Mutating a nanobody against an archaeal Holliday junction resolvase

The nanobody covers a largely hydrophobic patch on the Holliday junction resolvase of a Candidatus Bathyarchaeota archaeon. A helix presents a phenylalanine and a leucine beside an arginine and a glutamate, and neighbouring strands and loops add aliphatic side chains and prolines. All structures and binding effects here are computed, and confirming them would take experiments.

Target sequence: MVREVDKDEIRRWRKRGFYSENALVKLLTKNGYHAVRIPVSNPSLSPLPDVIARKDKHIYAFEVKNASYYAYFPKQQIEKLFRFLDELVPIEKQYKHPITAAHLGKRWIFKEITWADWEKNKIAEKVRILKRDRGNFDLIKGS

Starting nanobody: QVQLVESGGGLVQPGRSLRLSCAASGYDISGKPAAWYRQAPGKQRELVASIVNDDLKMYADSVKGRFTISRDNGKNTVYLQMNSLKPEDTAVYYCNVGFLRYWGQGTQVTVSS

Computed backbone of the complex, before any changes:
Amino acid sequence: MVREVDKDEIRRWRKRGFYSENALVKLLTKNGYHAVRIPVSNPSLSPLPDVIARKDKHIYAFEVKNASYYAYFPKQQIEKLFRFLDELVPIEKQYKHPITAAHLGKRWIFKEITWADWEKNKIAEKVRILKRDRGNFDLIKGS
Amino acid sequence: QVQLVESGGGLVQPGRSLRLSCAASGYDISGKPAAWYRQAPGKQRELVASIVNDDLKMYADSVKGRFTISRDNGKNTVYLQMNSLKPEDTAVYYCNVGFLRYWGQGTQVTVSS
Repeated sequence: MVREVDKDEIRRWRKRGFYSENALVKLLTKNGYHAVRIPVSNPSLSPLPDVIARKDKHIYAFEVKNASYYAYFPKQQIEKLFRFLDELVPIEKQYKHPITAAHLGKRWIFKEITWADWEKNKIAEKVRILKRDRGNFDLIKGS
Repeated sequence: QVQLVESGGGLVQPGRSLRLSCAASGYDISGKPAAWYRQAPGKQRELVASIVNDDLKMYADSVKGRFTISRDNGKNTVYLQMNSLKPEDTAVYYCNVGFLRYWGQGTQVTVSS
């Protein structure tokens, strides 16, 4: 934790997704995941997710958005999750979890996108997560 | 210009070990994903191991528990430690960085009695 950084600098970091990505890593770690934030030096050359986590034989790839009321995940960002899991994670698809994670105010809402939907081209041009949504993934249960 | 040079392959008996190295130049591997692939004769290239950062490493089921991917950022080099080698591990092993963009020329591993 940075304790002597001025409040405007902290506000800029929190306004960007770095705060939310770090908060997600802490939340996942507290719940038994081995999680890391992915620092990307050259994002145009790499379809890396914002956060990756492992628990048992399951791998979870997260795109993270921070907003007040709702978040949009363009299909392109969702496709990057699937490409990462398909191309860099050498395990069976049932153990790979592409997840959109919306940090809306003080709440986290998670929506896992299924491999079936992606393979059948049923992914909408964007996934929207509203503050009132329940989500479909419980990180405590891993499902 | 990016170059990847794999080394450390060879002919070994089953049960023995080899350590593959992939020295990169023109590309800084620090904090970036890297992978090892292999291709046996007549088969498609397959992902064997990947490293996203020093703490997150993933392996194909066929090598889990026997192979370890690692890297040394100071030497700009990616490694694959291969223990308890089996004849089915026989293949040309390729290092990959830049998310499928940069490949080495490969190093042959042959496991035979």

Numbering runs sequentially along each chain and follows no antibody scheme. Every mutation is in the binder and is made on the reference, the best design so far.

Round 1. Leu100Gln changes a CDR3 residue that only grazes target Glu87. Predicted affinity increases greatly, and this design becomes the reference. Gln100 rests against that glutamate, and binder Asp61 is no longer close to the like charge of target Glu92. A polar amide probably suits an acidic neighbour better than leucine does, and reduced repulsion may also help.

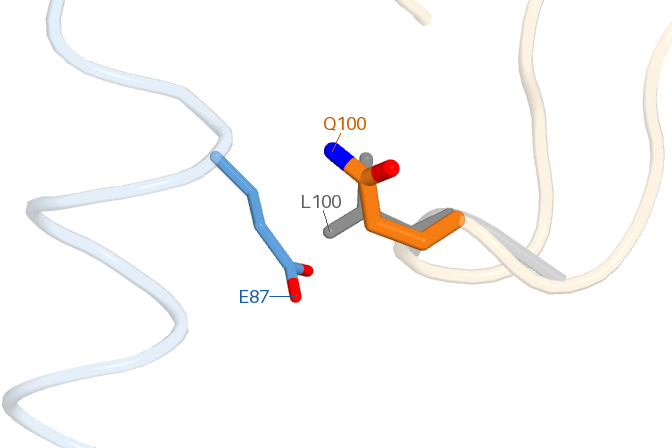
Leu100Gln beside target Glu87, with the old side chain in gray, the new one in orange and the target in blue. Here and below, any dashes link polar atoms that lie close in one sampled model; a bond that most other predictions lack is treated as absent in the text.

Round 2. Pro33Leu+Tyr59Met replaces a CDR1 proline lying against target Leu48 and Leu88, and a CDR2 tyrosine that brushes target Pro90. The result is a large predicted loss. The variant cannot be placed reliably on the target. Leucine may crowd the site or loosen the loop, but the two mutations cannot be separated.

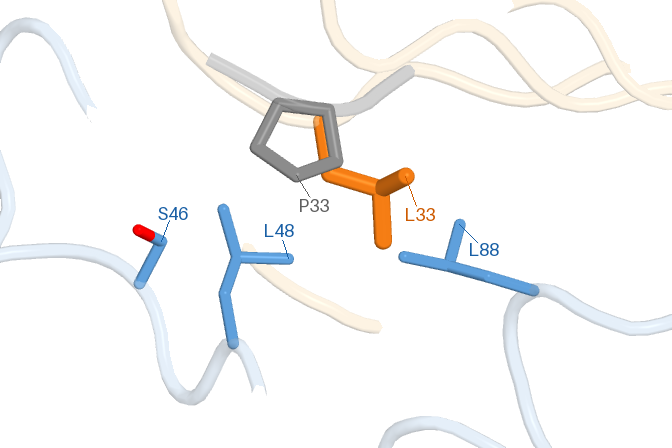
Pro33Leu with target Ser46, Leu48 and Leu88.

Round 3. Phe99Ile alters a CDR3 residue that contacts target Ser46, Pro47, Leu48 and Leu88 and makes a backbone hydrogen bond to target Arg83. The variant is predicted to bind worse. Ile99 touches target Pro47, Glu87 and Leu88 but gives up the other contacts, including the hydrogen bond. A shorter, beta-branched side chain seems to span this surface less well.

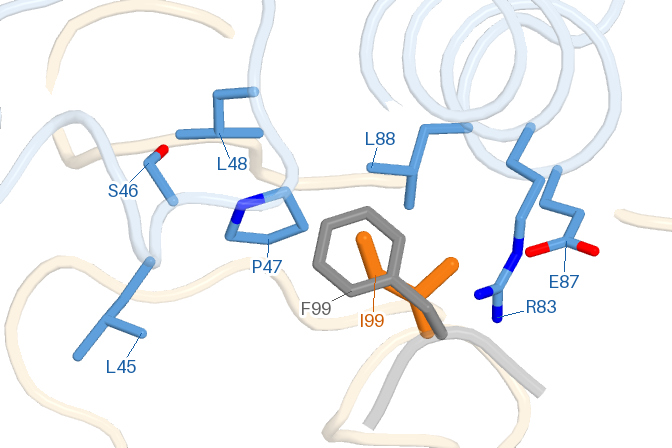
Phe99Ile among target Ser46, Pro47, Leu48, Arg83, Glu87 and Leu88.

Round 4. Ser50Ile replaces a CDR2 serine that sits against target Leu88 and hydrogen-bonds to its backbone. The modelled interface deteriorates sharply, and no dependable binding orientation emerges. Isoleucine has no hydroxyl for that bond and probably needs more room than is available.

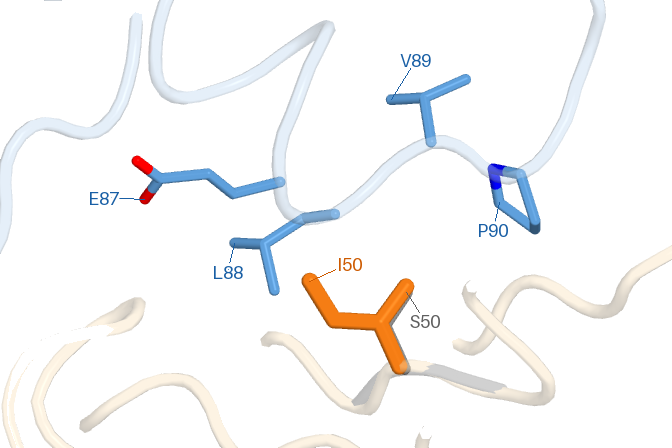
Ser50Ile with target Glu87, Leu88, Val89 and Pro90.

Round 5. Ala35Tyr+Tyr59Asp changes two residues in light contact, the CDR1 alanine with target Leu88 and the tyrosine with target Pro90. Predicted affinity decreases greatly, and the binder's position becomes uncertain. Either the added ring or a new charge near a nonpolar surface could be responsible.

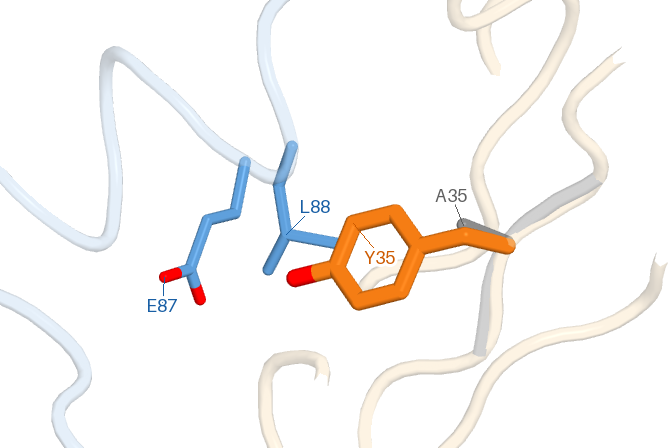
Ala35Tyr beside target Glu87 and Leu88.

Round 6. Asn53Asp puts a charge on a CDR2 residue that has no consistent contact with the target. This brings a large predicted loss. Asp53 grazes target Val36, binder Asp55 gains a backbone hydrogen bond to target His34, and binder Phe99 leaves target Ser46. These modest changes do not explain the size of the loss.

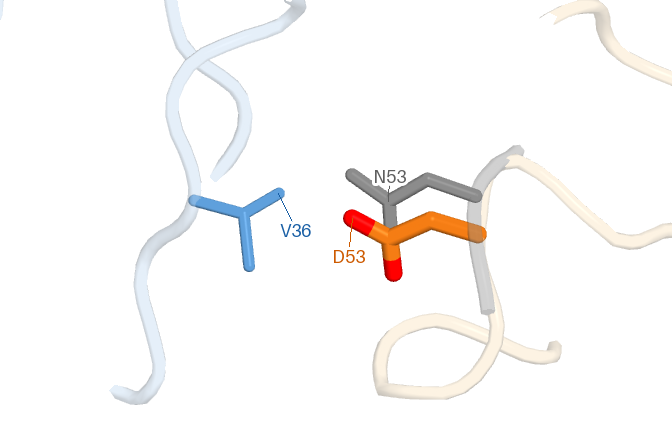
Asn53Asp near target Val36.

Round 7. Lys32Trp+Asn53Leu replaces a CDR1 lysine lying along target Asn42 and Leu45, together with the same unengaged asparagine. The pair is predicted to bind much worse, with no trustworthy placement. Tryptophan may be too bulky for this target loop, or binder Asn53 may support the shape of CDR2, which would also fit round 6.

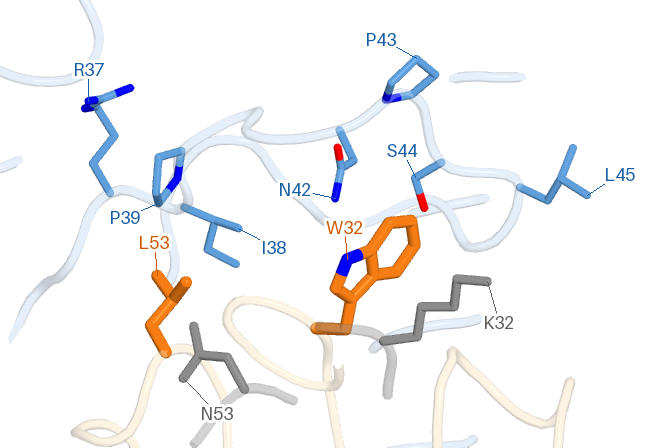
Lys32Trp+Asn53Leu with target Arg37 to Pro39 and Asn42 to Leu45.

Round 8. Ser50Val returns to the serine that hydrogen-bonds to the backbone of target Leu88. Predicted affinity decreases steeply, and the complex is poorly defined. Valine is smaller than isoleucine yet fares similarly, suggesting that the site needs the hydroxyl, has no room for branching, or both.

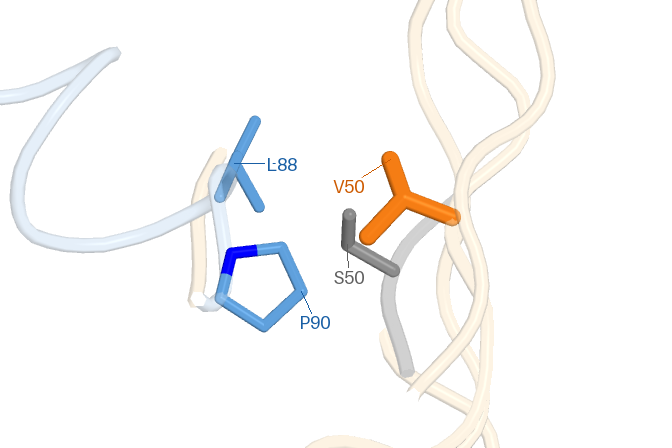
Ser50Val with target Leu88 and Pro90.

Round 9. Ala35Tyr, now alone, enlarges the alanine that just reaches target Leu88. The modelled interface deteriorates severely, leaving no reliable orientation. This mutation is therefore enough to give a loss like that of round 5, probably because the ring cannot fit between the two proteins.

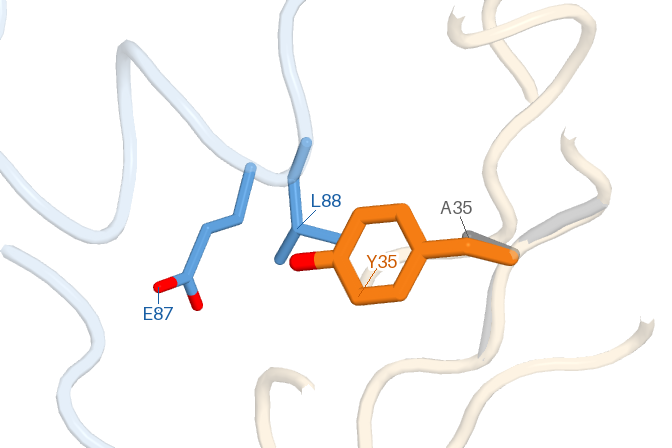
Ala35Tyr with target Glu87 and Leu88.

Round 10. Lys32Val shortens the side chain that contacts target Asn42 and Leu45. Predicted affinity is essentially unchanged, and the reference stays. Val32 only brushes target Ser46, and binder Val52 loses its contact with target Phe84. The lysine's contacts appear to contribute little.

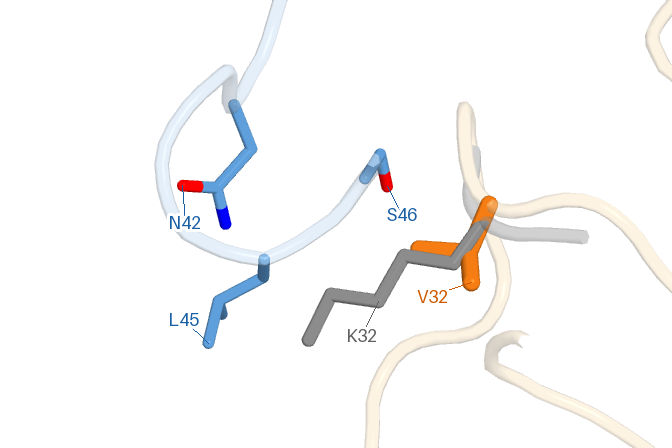
Lys32Val near target Asn42, Leu45 and Ser46.

Round 11. Val52Met+Tyr59Phe changes a CDR2 valine seated against target Leu48 and Phe84, and the tyrosine skimming target Pro90. A large predicted loss follows. Met52 contacts target Ile52, Phe84 and Leu88, while Phe59 lightly touches target Pro90 and Ile91. The compact valine may fit better, but the contacts offer no clear explanation and neither mutation is tested alone.

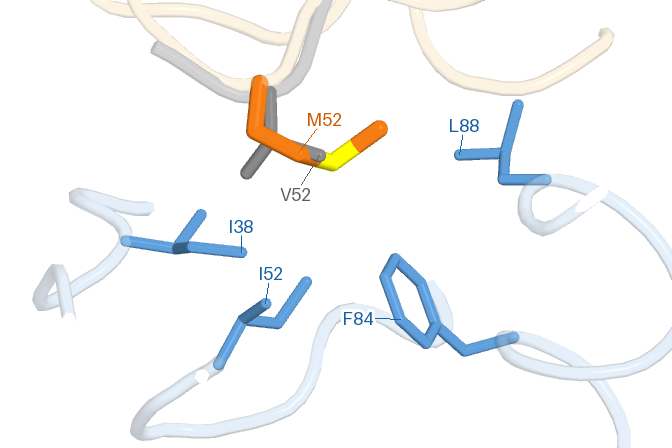
Val52Met among target Ile38, Ile52, Phe84 and Leu88.

Round 12. Ser50Ile+Gly98Ile replaces the serine bonded to target Leu88 and a CDR3 glycine with no persistent target contact. The variant is predicted to bind far worse and has no well-defined position. Ser50Ile does this by itself in round 4, so we learn little about Gly98Ile.

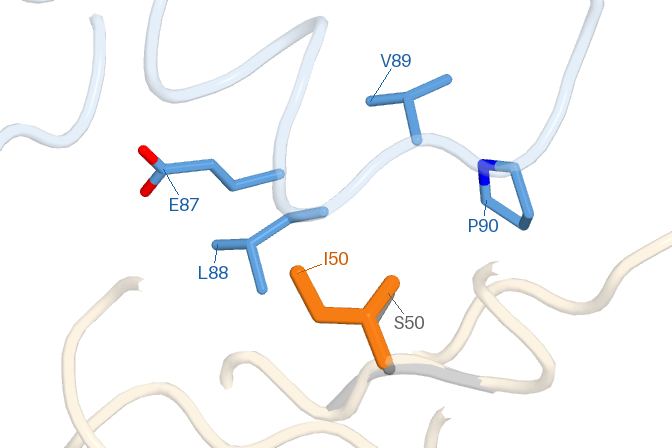
Ser50Ile beside target Glu87, Leu88, Val89 and Pro90.

Round 13. Gly98Asn+Phe99Met changes that glycine and the phenylalanine that covers target Ser46 to Leu48 and Leu88 and bonds to target Arg83. The modelled interface improves, and both mutations enter the reference. Asn98 grazes target Pro47. Met99 keeps the backbone hydrogen bond and lies against target Pro47, Arg83, Phe84, Glu87 and Leu88. Flexible methionine plausibly follows the helix more closely, although the asparagine may share the credit.

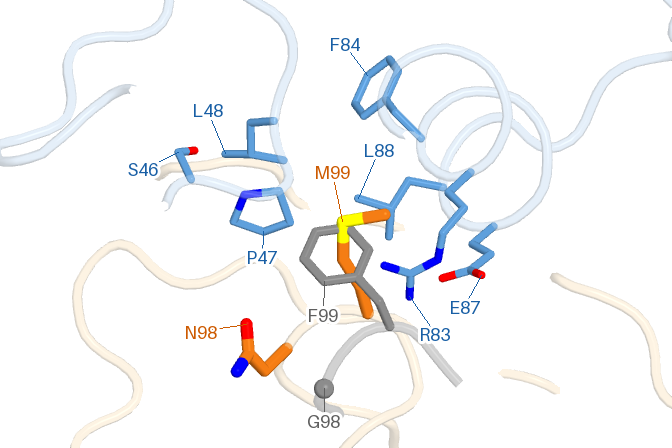
Gly98Asn+Phe99Met with target Ser46 to Leu48, Arg83, Phe84, Glu87 and Leu88.

Round 14. Ala35Ile puts a larger aliphatic group where alanine lightly touches target Leu88. Predicted affinity decreases greatly. Ile35 does press against that leucine, but the binder shifts, separating its Met99 from target Phe84 and its Gln100 from target Glu87. As with tyrosine, extra bulk here seems to prevent the binder from seating.

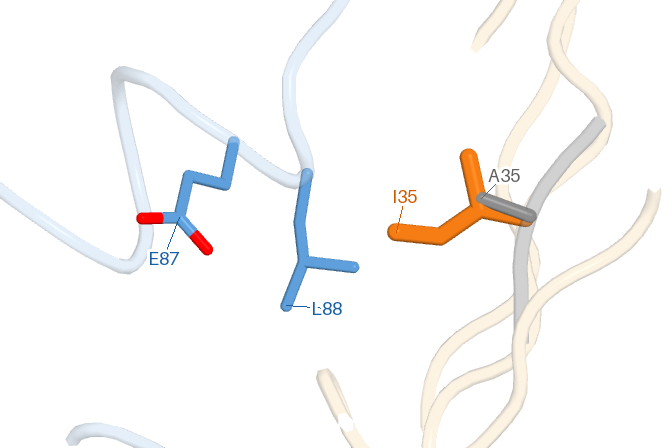
Ala35Ile beside target Glu87 and Leu88.

Round 15. Met58Phe alters a CDR2 residue resting on target Val89 and Pro90. It gives a predicted gain and joins the reference. Phe58 keeps both contacts and also reaches target Ile59 and Phe84. Binder Leu56 now meets target Val36, and binder Ala60 meets target Pro90. The ring probably fills the hydrophobic space between strand, helix and loop more completely.

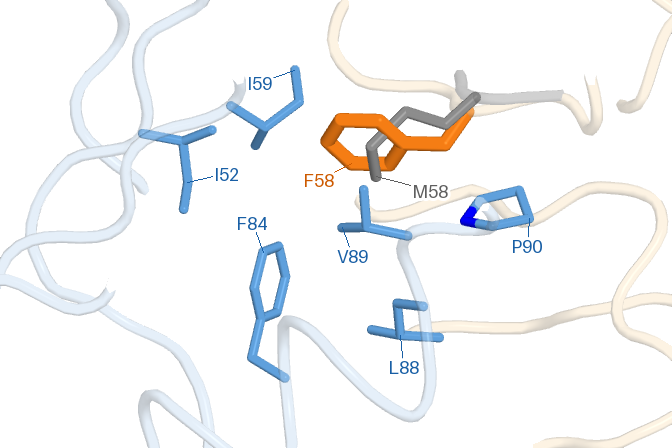
Met58Phe among target Ile52, Ile59, Phe84, Leu88, Val89 and Pro90.

Round 16. Tyr59Leu changes only the tyrosine at the edge of target Pro90. The variant is predicted to bind about as well, so the reference is kept. Leu59 makes the same glancing contact. The position looks peripheral, which hints that the partner mutations drive the losses in rounds 2 and 11, though the substitutions here differ.

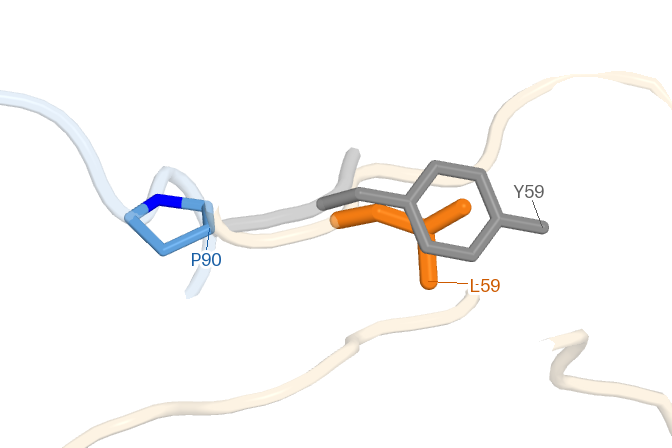
Tyr59Leu near target Pro90.

The best design is that of round 15, carrying Met58Phe+Gly98Asn+Phe99Met+Leu100Gln. It is predicted to bind far better than the starting nanobody, and its interface is modelled with confidence.

Final nanobody: QVQLVESGGGLVQPGRSLRLSCAASGYDISGKPAAWYRQAPGKQRELVASIVNDDLKFYADSVKGRFTISRDNGKNTVYLQMNSLKPEDTAVYYCNVNMQRYWGQGTQVTVSS

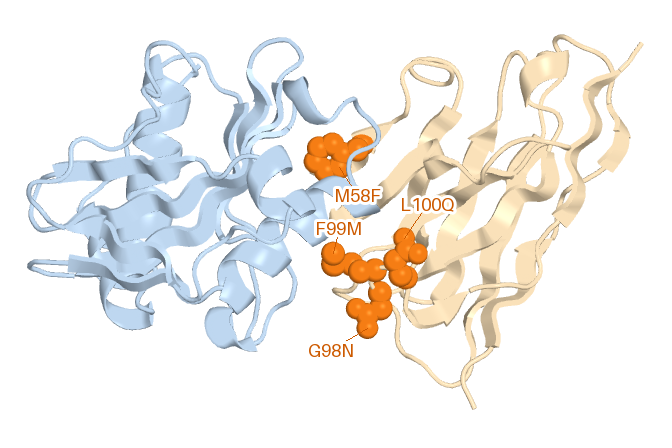
The final complex, with the target in pale blue, the binder in pale orange and the side chains that differ from the start as orange spheres.

The predictions favor a binder that surrounds target Phe84, Leu88, Val89 and Pro90 with well-fitted hydrophobic side chains. In the binder, that means aromatic Phe58 and flexible Met99, the latter tested only together with Asn98, supported by Pro33, Leu47, Val52 and Ala60, with Leu56 covering the adjacent strands. Polar groups complete the fit: binder Tyr37 and Ser50 hydrogen-bond to the backbone of target Glu87 and Leu88 respectively, and glutamine is preferred to leucine at binder position 100, beside target Glu87.

The predictions also favor keeping binder Ala35 and Ser50, both small residues close to target Leu88, and leaving binder Asn53 alone. The changes to avoid in the binder are bulk at position 35, branched hydrophobic residues at 50, aspartate at 53 and isoleucine at 99. Its positions 32 and 59 accept valine and leucine respectively, but with no predicted benefit.